The starting design is an 83-residue minibinder of three helices, set against a bacterial DUF302 domain-containing protein. Its second helix lies across the target and supplies most of the interface, with support from the third helix and a little from the first. All structures and binding effects described here are computational predictions, with no experimental measurement behind them.

Target sequence: MRYGRTITLDGPFEHVQRDVRQALADQGFGVLTEIDVQATLKAKLDQDIEPYLILGACNPPLAHRALGVDRSVGLLLPCNVVVRGDGDRVIVEVIDPDTMVTLTGLDAMAPVAEEAGRRLDAALGSLVGPRHGAREK

Starting binder sequence: SDDDDDDEDEEEFLAQLLALAKEAEEVLERFEKKYGAQGNPEAIEAAKLYAAQAGIKAFFSDDKDAGLRRYQALIDFLRKKAQ

This is the structural model for those sequences.
């Protein structure tokens, strides 16, 4: 089941996750929340998994517009970005902002979701290239 | 007898989380009935996505009570949409 866009990048996890944060910042998304799933599963359950981050990305002007359409959309914000290891590759997955439109059923949300999607696509697109040897899906 | 408070707190938290997950499943079943017959599978998938995210965020939350409250709030939001 697909929840958004996925790219696969070559490179060390720590380099890629820093580049993801910078790519988001270049598009106006600050990282407001962060879940280190690897560290948390180790601490809470003594289980070992691959590096796995869930980042909550927020573009403040777009969030302000979304809240102007429906105050309850705050339950759906910020946009999730997953960065996870896969052997010697790194998978980056970004939630499709159109899921806010489909879940709320509000057409007025569509312009905000479209702009968010365009900027998130630009962020992912900036990561694909010679620097990381990326594969697109 | 076991008097390790950390183990009991974690077991209580996991029980509360499981109860919310069961409530979320019941709400998603109603959501699926409402939107499935209308040919809107994207809304159903979006609801499942956000419910799963809320549960994951609650499980990984440093503040267990805040995590459970946020999860409950999302479940309540979905329940209203499923009316």
């Amino acid at each position: 089941m697909r929840y958004g866009r996925t790219i696969t990048l070559d490179g060390p996890f720590e380099h890629v996750q820093r580049d993801v944060r910078q790519a988001l910042a270049d598009q106006g998304f600050g990282v407001l929340t962060e879940i280190d799933v690897q560290a948390t599963l180790k601490a809470k359950l003594d289980q070992d998994i691959e590096p796995y981050l869930i980042l909550g990305a927020c573009n403040p002007p777009l969030a302000h517009r979304a809240l102007g359409v429906d105050r309850s959309v705050g339950l759906l914000l910020p946009c999730n970005v997953v960065v996870r290891g896969d052997g010697d590759r790194v998978i980056v997955e970004v939630i499709d902002p159109d899921t806010m439109v489909t879940l709320t059923g509000l057409d007025a949300m569509a312009p905000v979701a479209e702009e968010a999607g365009r900027r998130l696509d630009a962020a992912l697109g900036s990561l694909v290239g010679p620097r990381h040897g990326a594969r697109e899906k | 007898s076991d008097d390790d408070d950390d183990d009991e707190d974690e077991e209580e938290f996991l029980a509360q989380l499981l109860a919310l997950a069961k409530e979320a499943e019941e709400v998603l079943e109603r959501f699926e009935k409402k939107y499935g017959a209308q040919g809107n599978p994207e809304a159903i998938e979006a609801a499942k996505l956000y419910a799963a995210q809320a549960g994951i965020k609650a499980f990984f939350s440093d503040d267990k009570d805040a995590g459970l409250r946020r999860y409950q709030a999302l479940i309540d939001f979905l329940r209203k949409k499923a009316q």

At one end of the interface, the binder's Phe31, Phe77 and Leu78 gather around target Leu103, while its Lys81 hydrogen-bonds to the backbone of target Thr104. In the middle, the binder's Tyr50 lies against target Leu76, Ile95, Thr99 and Leu103, and its Gln53 and Lys57 hydrogen-bond to target Asn80. At the other end, the binder's Phe59 and Phe60 cover a largely nonpolar patch that includes target Ile35, Val37 and Leu41. Each mutant is made from the running best, initially this design, and compared with it. Every edit is to the binder.

Given Phe77→Tyr, in the third helix, the model expects improved binding, and this mutant becomes the running best. Tyrosine rests against target Ser72, Leu75 and Leu103, just as phenylalanine did. Its hydroxyl may suit a partly polar rim of the site, but no new hydrogen bond appears, so the contacts leave the gain unexplained.

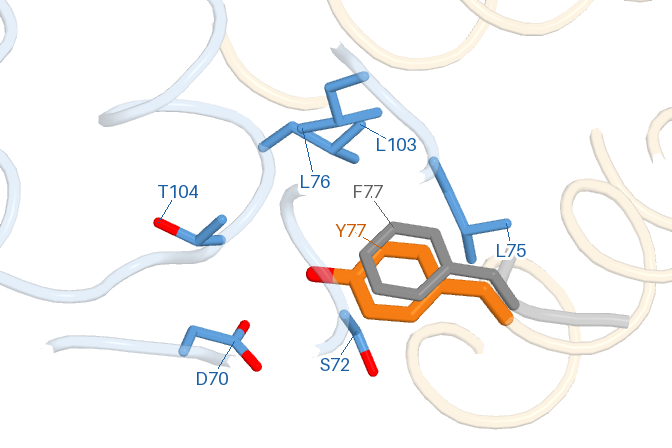
Phe77→Tyr beside target Ser72, Leu75 and Leu103, with the old side chain in gray, the new one in orange and target residues in blue. In every panel, a dashed line is a polar contact in that particular model; a bond that most other predictions lack is treated as absent in the text.

With Ala46→Val and Ala54→Ser together in the second helix, the predicted interaction benefits, and both edits are carried forward. Ala46 met target Thr99 and Leu103; the larger, branched valine retains these and also reaches target Tyr3 and Thr102. Position 54 has no persistent contact with the target as either residue. Fuller packing at 46 is a plausible explanation, although this mutant cannot separate the two edits.

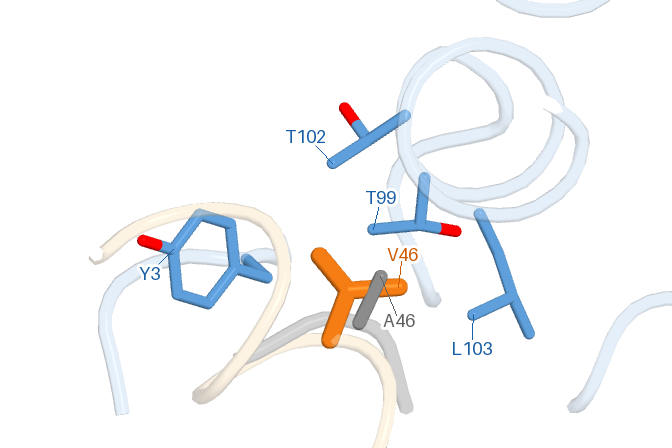
Ala46→Val among target Tyr3, Thr99, Thr102 and Leu103.

For Leu49→Phe with Leu74→Gly, predicted target engagement is greatly reduced, and the pair is discarded. Leu49, in the second helix, sat against target Ile95, while Leu74, in the third, only grazed target Leu75 and Leu76. The mutant cannot be placed reliably on the target. The aromatic ring might crowd the interface, or glycine might loosen the helix and leave a cavity in the binder.

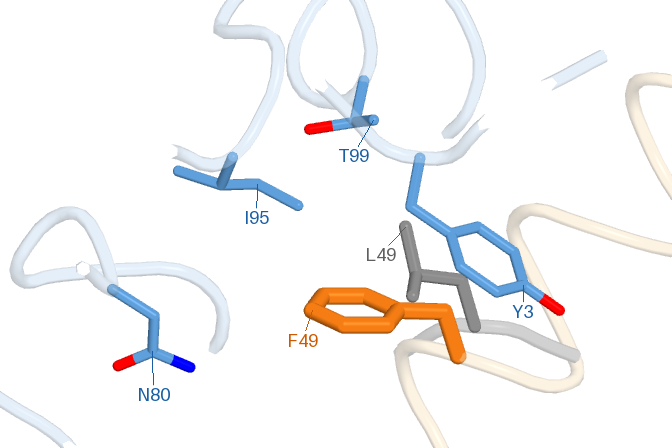
Leu49→Phe near target Tyr3, Asn80, Ile95 and Thr99.

Relative to the running best, Phe59→Tyr seems to leave predicted complex formation about the same, and it is not adopted. In the running best, this second-helix residue makes a backbone hydrogen bond with target Lys44. Tyrosine instead brushes target Leu41, Lys44 and Leu45, and the binder's Lys57 picks up contact with target Ile35. The position appears to tolerate a hydroxyl without profiting from it.

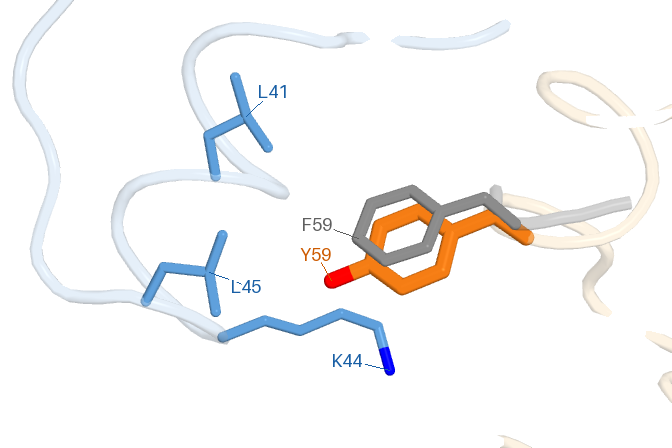
Phe59→Tyr beside target Leu41, Lys44 and Leu45.

Given Glu45→Trp, in the second helix, the model expects much weaker binding, so glutamate stays. Both side chains lie against target Tyr3, and the binder's Glu42 even gains contact with target Met1. These contacts do not account for the loss. Possibly a bulky, rigid indole fits this spot less well than a flexible, charged side chain.

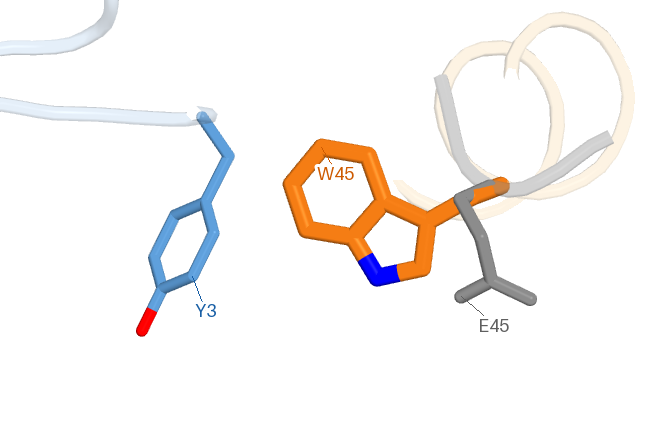
Glu45→Trp next to target Tyr3.

The interaction between the target and the Phe60→Asn mutant is predicted to suffer, and the edit is rejected. Phenylalanine, late in the second helix, covered target Ile35, Val37, Thr40 and Leu41. Asparagine still touches Ile35 and Thr40 and hydrogen-bonds to the latter, but loses Val37 and Leu41. The binder's Phe59 also gains target Thr40, while its Phe31 leaves target Leu103. A hydrogen bond is probably poor compensation for uncovering hydrophobic surface.

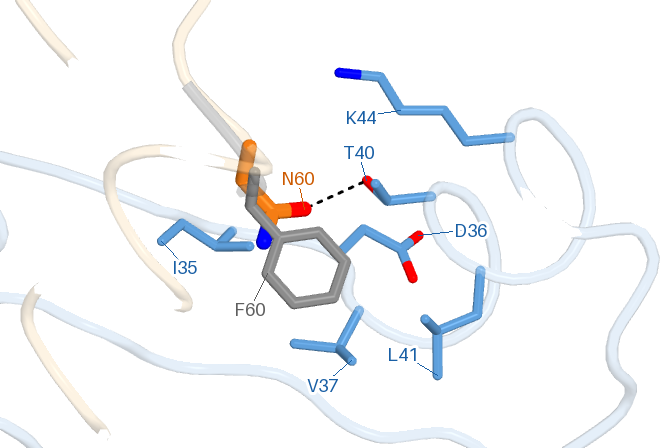
Phe60→Asn against target Ile35, Val37, Thr40 and Leu41.

The predicted effect of Ala47→Phe is a large drop in target engagement, and the running best stands. Alanine, in the second helix, lay just within reach of target Leu103. Phenylalanine makes fuller contact with that leucine, but the binder's Leu78 loses its own. This suggests a space already well filled, where added bulk disturbs the neighboring side chains.

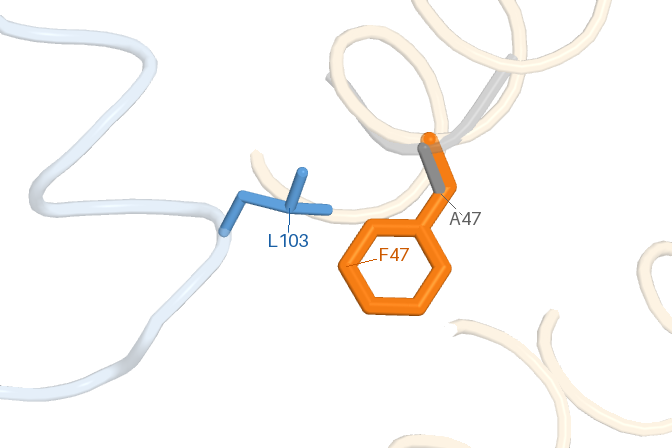
Ala47→Phe beside target Leu103.

Compared with the running best, Glu42→Tyr appears to disfavor the modelled complex and is set aside. Glutamate, near the start of the second helix, rested against target Tyr3 and Thr102. Tyrosine keeps Thr102 but trades Tyr3 for target Arg2. Either the lost contact or the lost negative charge, which often stabilizes the first turn of a helix, could be responsible.

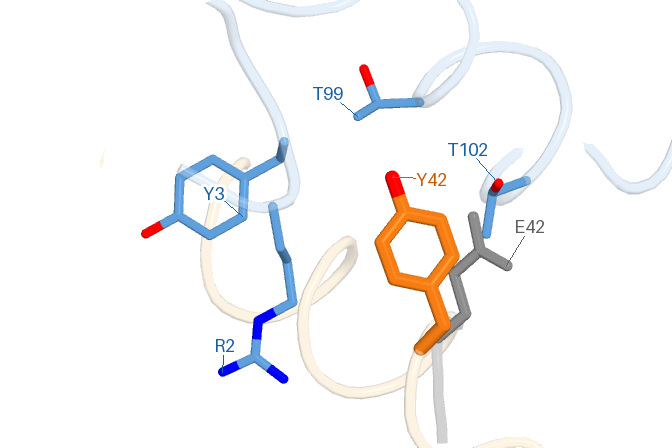
Glu42→Tyr near target Arg2, Tyr3 and Thr102.

Given Glu42→Thr at the same position, the model expects diminished binding, and glutamate is retained. The shorter threonine reaches neither target Tyr3 nor Thr102 and meets target Met1 instead, while the binder's Lys57 gains target Ile35. Since a larger and a smaller replacement both give up the charge and the Tyr3 contact, those features may matter more than size alone.

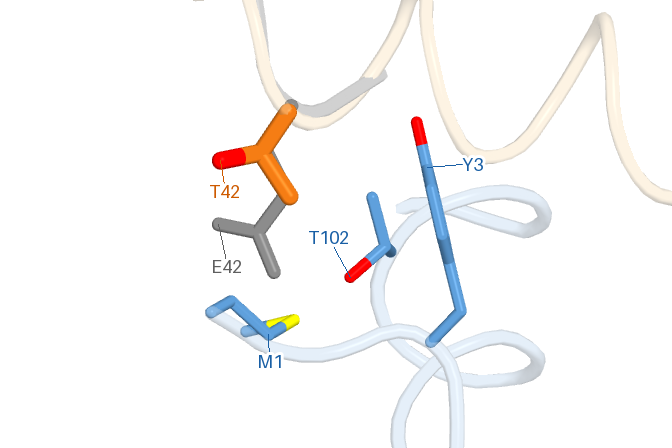
Glu42→Thr near target Met1, Tyr3 and Thr102.

With Ala47→Thr, the predicted interaction suffers badly, and alanine is kept. Like alanine, threonine only skims target Leu103, but the binder's Phe31 now loses that residue. A new salt bridge from the binder's Glu10 to target Lys44 and contact between its Lys57 and target Ile35 do not make up the difference. Both replacements at 47 cost a neighbor its hold on Leu103, which suggests little room for more than a methyl group.

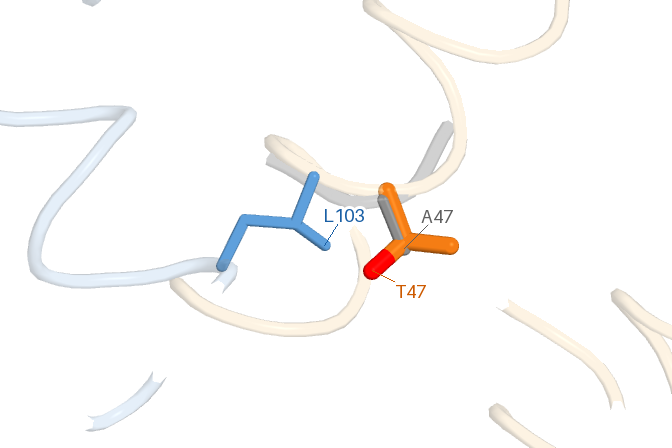
Ala47→Thr beside target Leu103.

For Leu78→Tyr with Lys81→Arg, both in the third helix, computed target engagement falls sharply, and neither edit is kept. Leu78 leaned on target Leu103, and Lys81 lay along target Thr104 and hydrogen-bonded to its backbone. The mutant has no dependable modelled position on the target. Tyrosine may be too large for the cluster around Leu103, but arginine cannot be excluded as the cause.

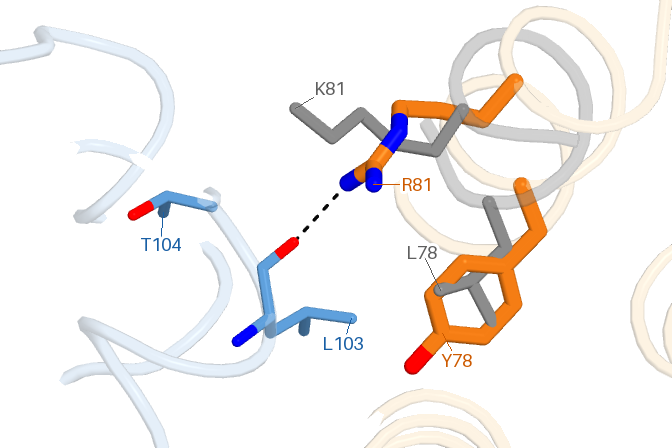
Leu78→Tyr and Lys81→Arg near target Leu103 and Thr104.

Relative to the running best, Val46→Asn is predicted to strongly disfavor complex formation, so valine remains. Valine nestled among target Tyr3, Thr99, Thr102 and Leu103, whereas the asparagine mutant yields no trustworthy arrangement of the complex. The two side chains are similar in size, so polarity is a likely culprit: burying an amide is costly unless suitable hydrogen-bond partners replace the water it loses.

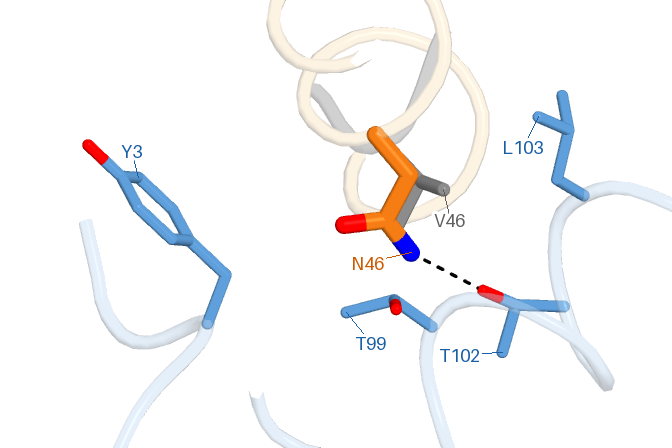
Val46→Asn among target Tyr3, Thr99, Thr102 and Leu103.

Given Lys64→Pro and Leu74→His, the model expects greatly diminished binding, and both third-helix edits are dropped. Lys64 sat close to the like charge of target Lys44, and Leu74 lightly touched target Leu75 and Leu76. The mutant's placement is too uncertain to show whether any repulsion is relieved. Proline could distort the helix, histidine could upset nonpolar packing, and their effects cannot be told apart.

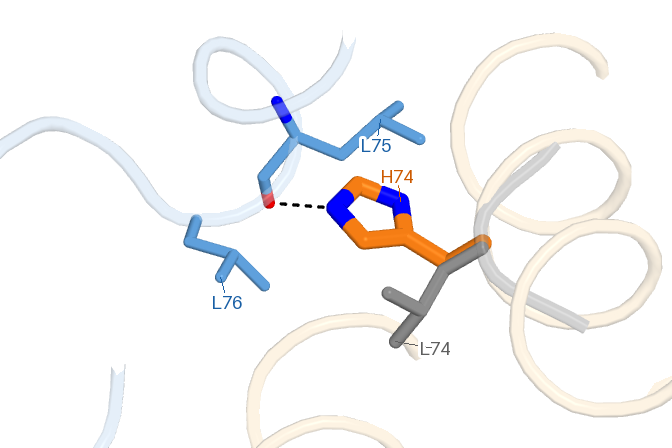
Leu74→His near target Leu75 and Leu76.

The interaction between the target and the Ala43→Lys mutant is predicted to benefit greatly, making it the running best. Alanine, early in the second helix, only just reached target Thr102, while lysine lies against target Leu103. Its long hydrocarbon stem can plausibly cover the leucine while the charged tip stays in water. That charge may also suit the end of the target helix here, although no hydrogen bond is seen.

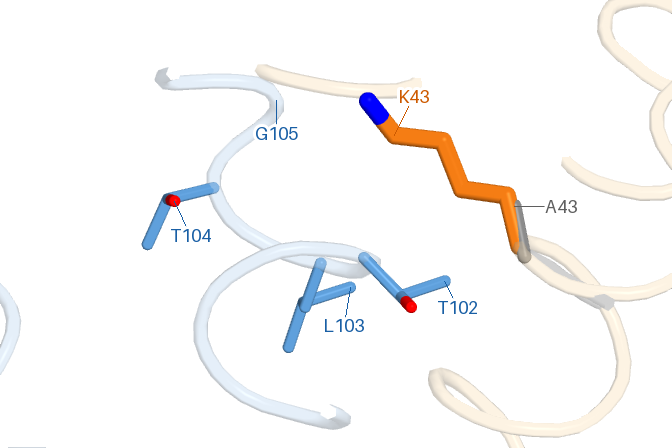
Ala43→Lys near target Thr102, Leu103, Thr104 and Gly105.

The predicted effect of Lys43→Ala with Val46→Ala is a steep decline in target engagement, so lysine and valine stay. Position 43 goes from resting on target Leu103 to merely grazing it and Thr102. Position 46 keeps target Thr99 and picks up Leu103, but loses Tyr3 and Thr102, which the binder's Leu49 and Glu42 respectively take up. The result fits the earlier gain from lysine, but does not measure valine's separate share.

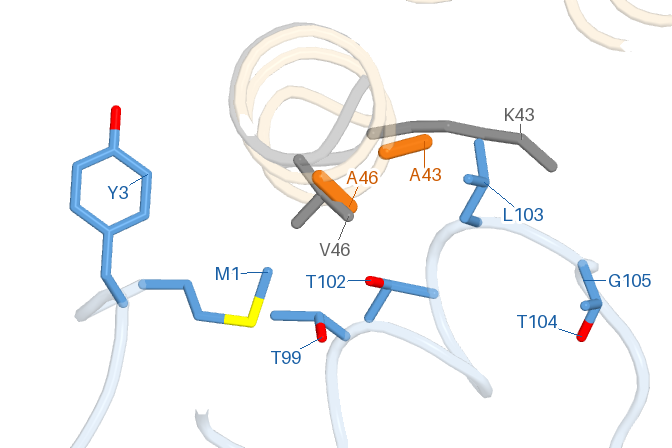
Lys43→Ala and Val46→Ala near target Tyr3, Thr99, Thr102 and Leu103.

Relative to the running best, which now carries Lys43, Phe59→Tyr seems to leave the modelled complex about as favorable as before, and it is not taken up. The backbone hydrogen bond with target Lys44 again gives way to glancing contact with target Leu41, Lys44 and Leu45. The same result in two backgrounds suggests that either aromatic residue serves here.

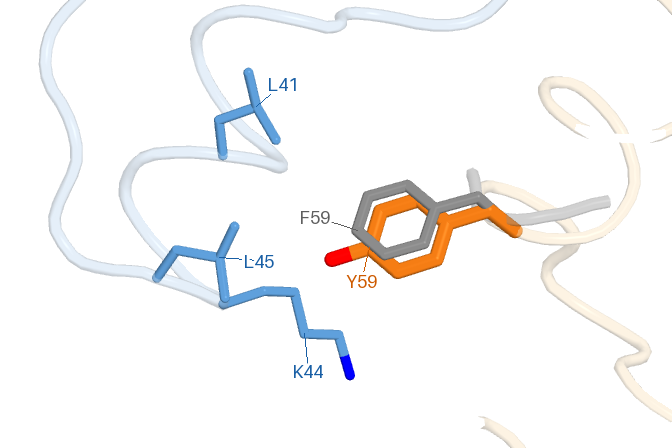
Phe59→Tyr in the Lys43 background, beside target Leu41, Lys44 and Leu45.

Given Leu74→Ile, the model expects weaker binding, and leucine is retained. Isoleucine sits more firmly against target Leu75, where leucine only brushed Leu75 and Leu76, so the contacts offer no clear explanation. Branching close to the backbone may suit the third helix or its internal packing less well. A role in supporting the binder's fold would also fit the glycine and histidine mutants, though each carried another edit.

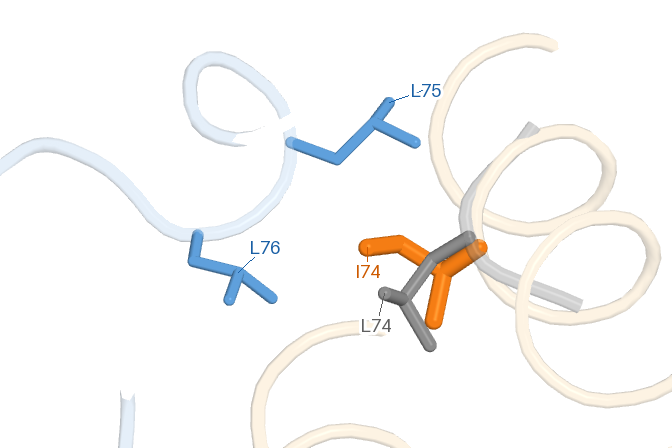
Leu74→Ile near target Leu75 and Leu76.

With Lys43→Arg, the predicted interaction is essentially unaffected, and the running best keeps its lysine. Arginine preserves contact with target Leu103, adds Thr102, and hydrogen-bonds to the backbone of target Thr102, Leu103 and Thr104. Meanwhile, the binder's Phe31 loses Leu103, which may offset these additions. A long, positively charged side chain seems to be what counts at this position.

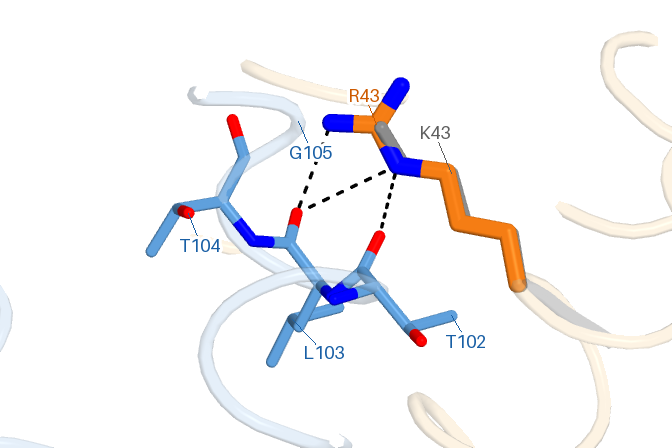
Lys43→Arg near target Thr102, Leu103, Thr104 and Gly105.

The best design overall is the Ala43→Lys mutant, which also carries Ala46→Val, Ala54→Ser and Phe77→Tyr. It is predicted to bind far better than the starting design, and its interface is modelled with confidence.

Final binder sequence: SDDDDDDEDEEEFLAQLLALAKEAEEVLERFEKKYGAQGNPEKIEVAKLYAAQSGIKAFFSDDKDAGLRRYQALIDYLRKKAQ

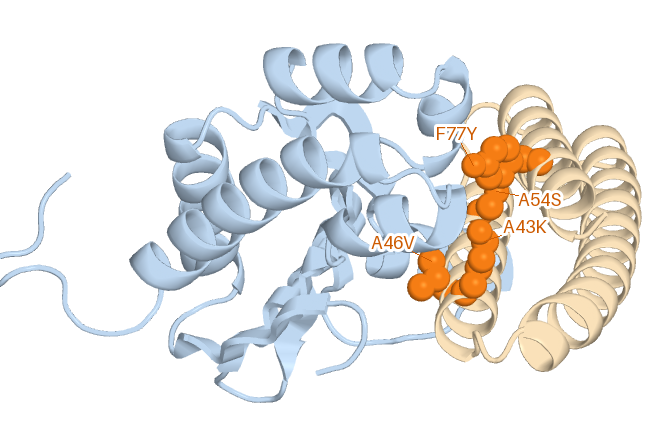
The final complex, with the target in pale blue, the binder in pale orange and the side chains that differ from the start as orange spheres.

The predictions favor a binder that closely surrounds target Leu103, here with Phe31, Lys43, Tyr50, Tyr77 and Leu78. They prefer a long, basic side chain at binder position 43, tyrosine over phenylalanine at 77, and a compact nonpolar residue such as valine at 46, facing target Tyr3 and Thr99. At the other end, they favor phenylalanine at 60 over the hydrophobic patch around target Val37 and Leu41, with either phenylalanine or tyrosine at 59. Glutamate at 42 and 45, alanine at 47 and leucine at 74 fare better than the replacements tried. The binder's Tyr50, Gln53 and Lys57 supply central hydrogen bonds to target Thr99 and Asn80, but were never varied, and its Leu49, Leu78 and Lys81 were changed only alongside other edits.

The same predictions argue against enlarging binder position 47, placing tryptophan at 45, or putting a polar amide at 46 or 60. They also give no reason to pursue extra contacts for their own sake, since an added hydrogen bond or salt bridge brings no predicted gain in the mutants where existing hydrophobic packing is lost.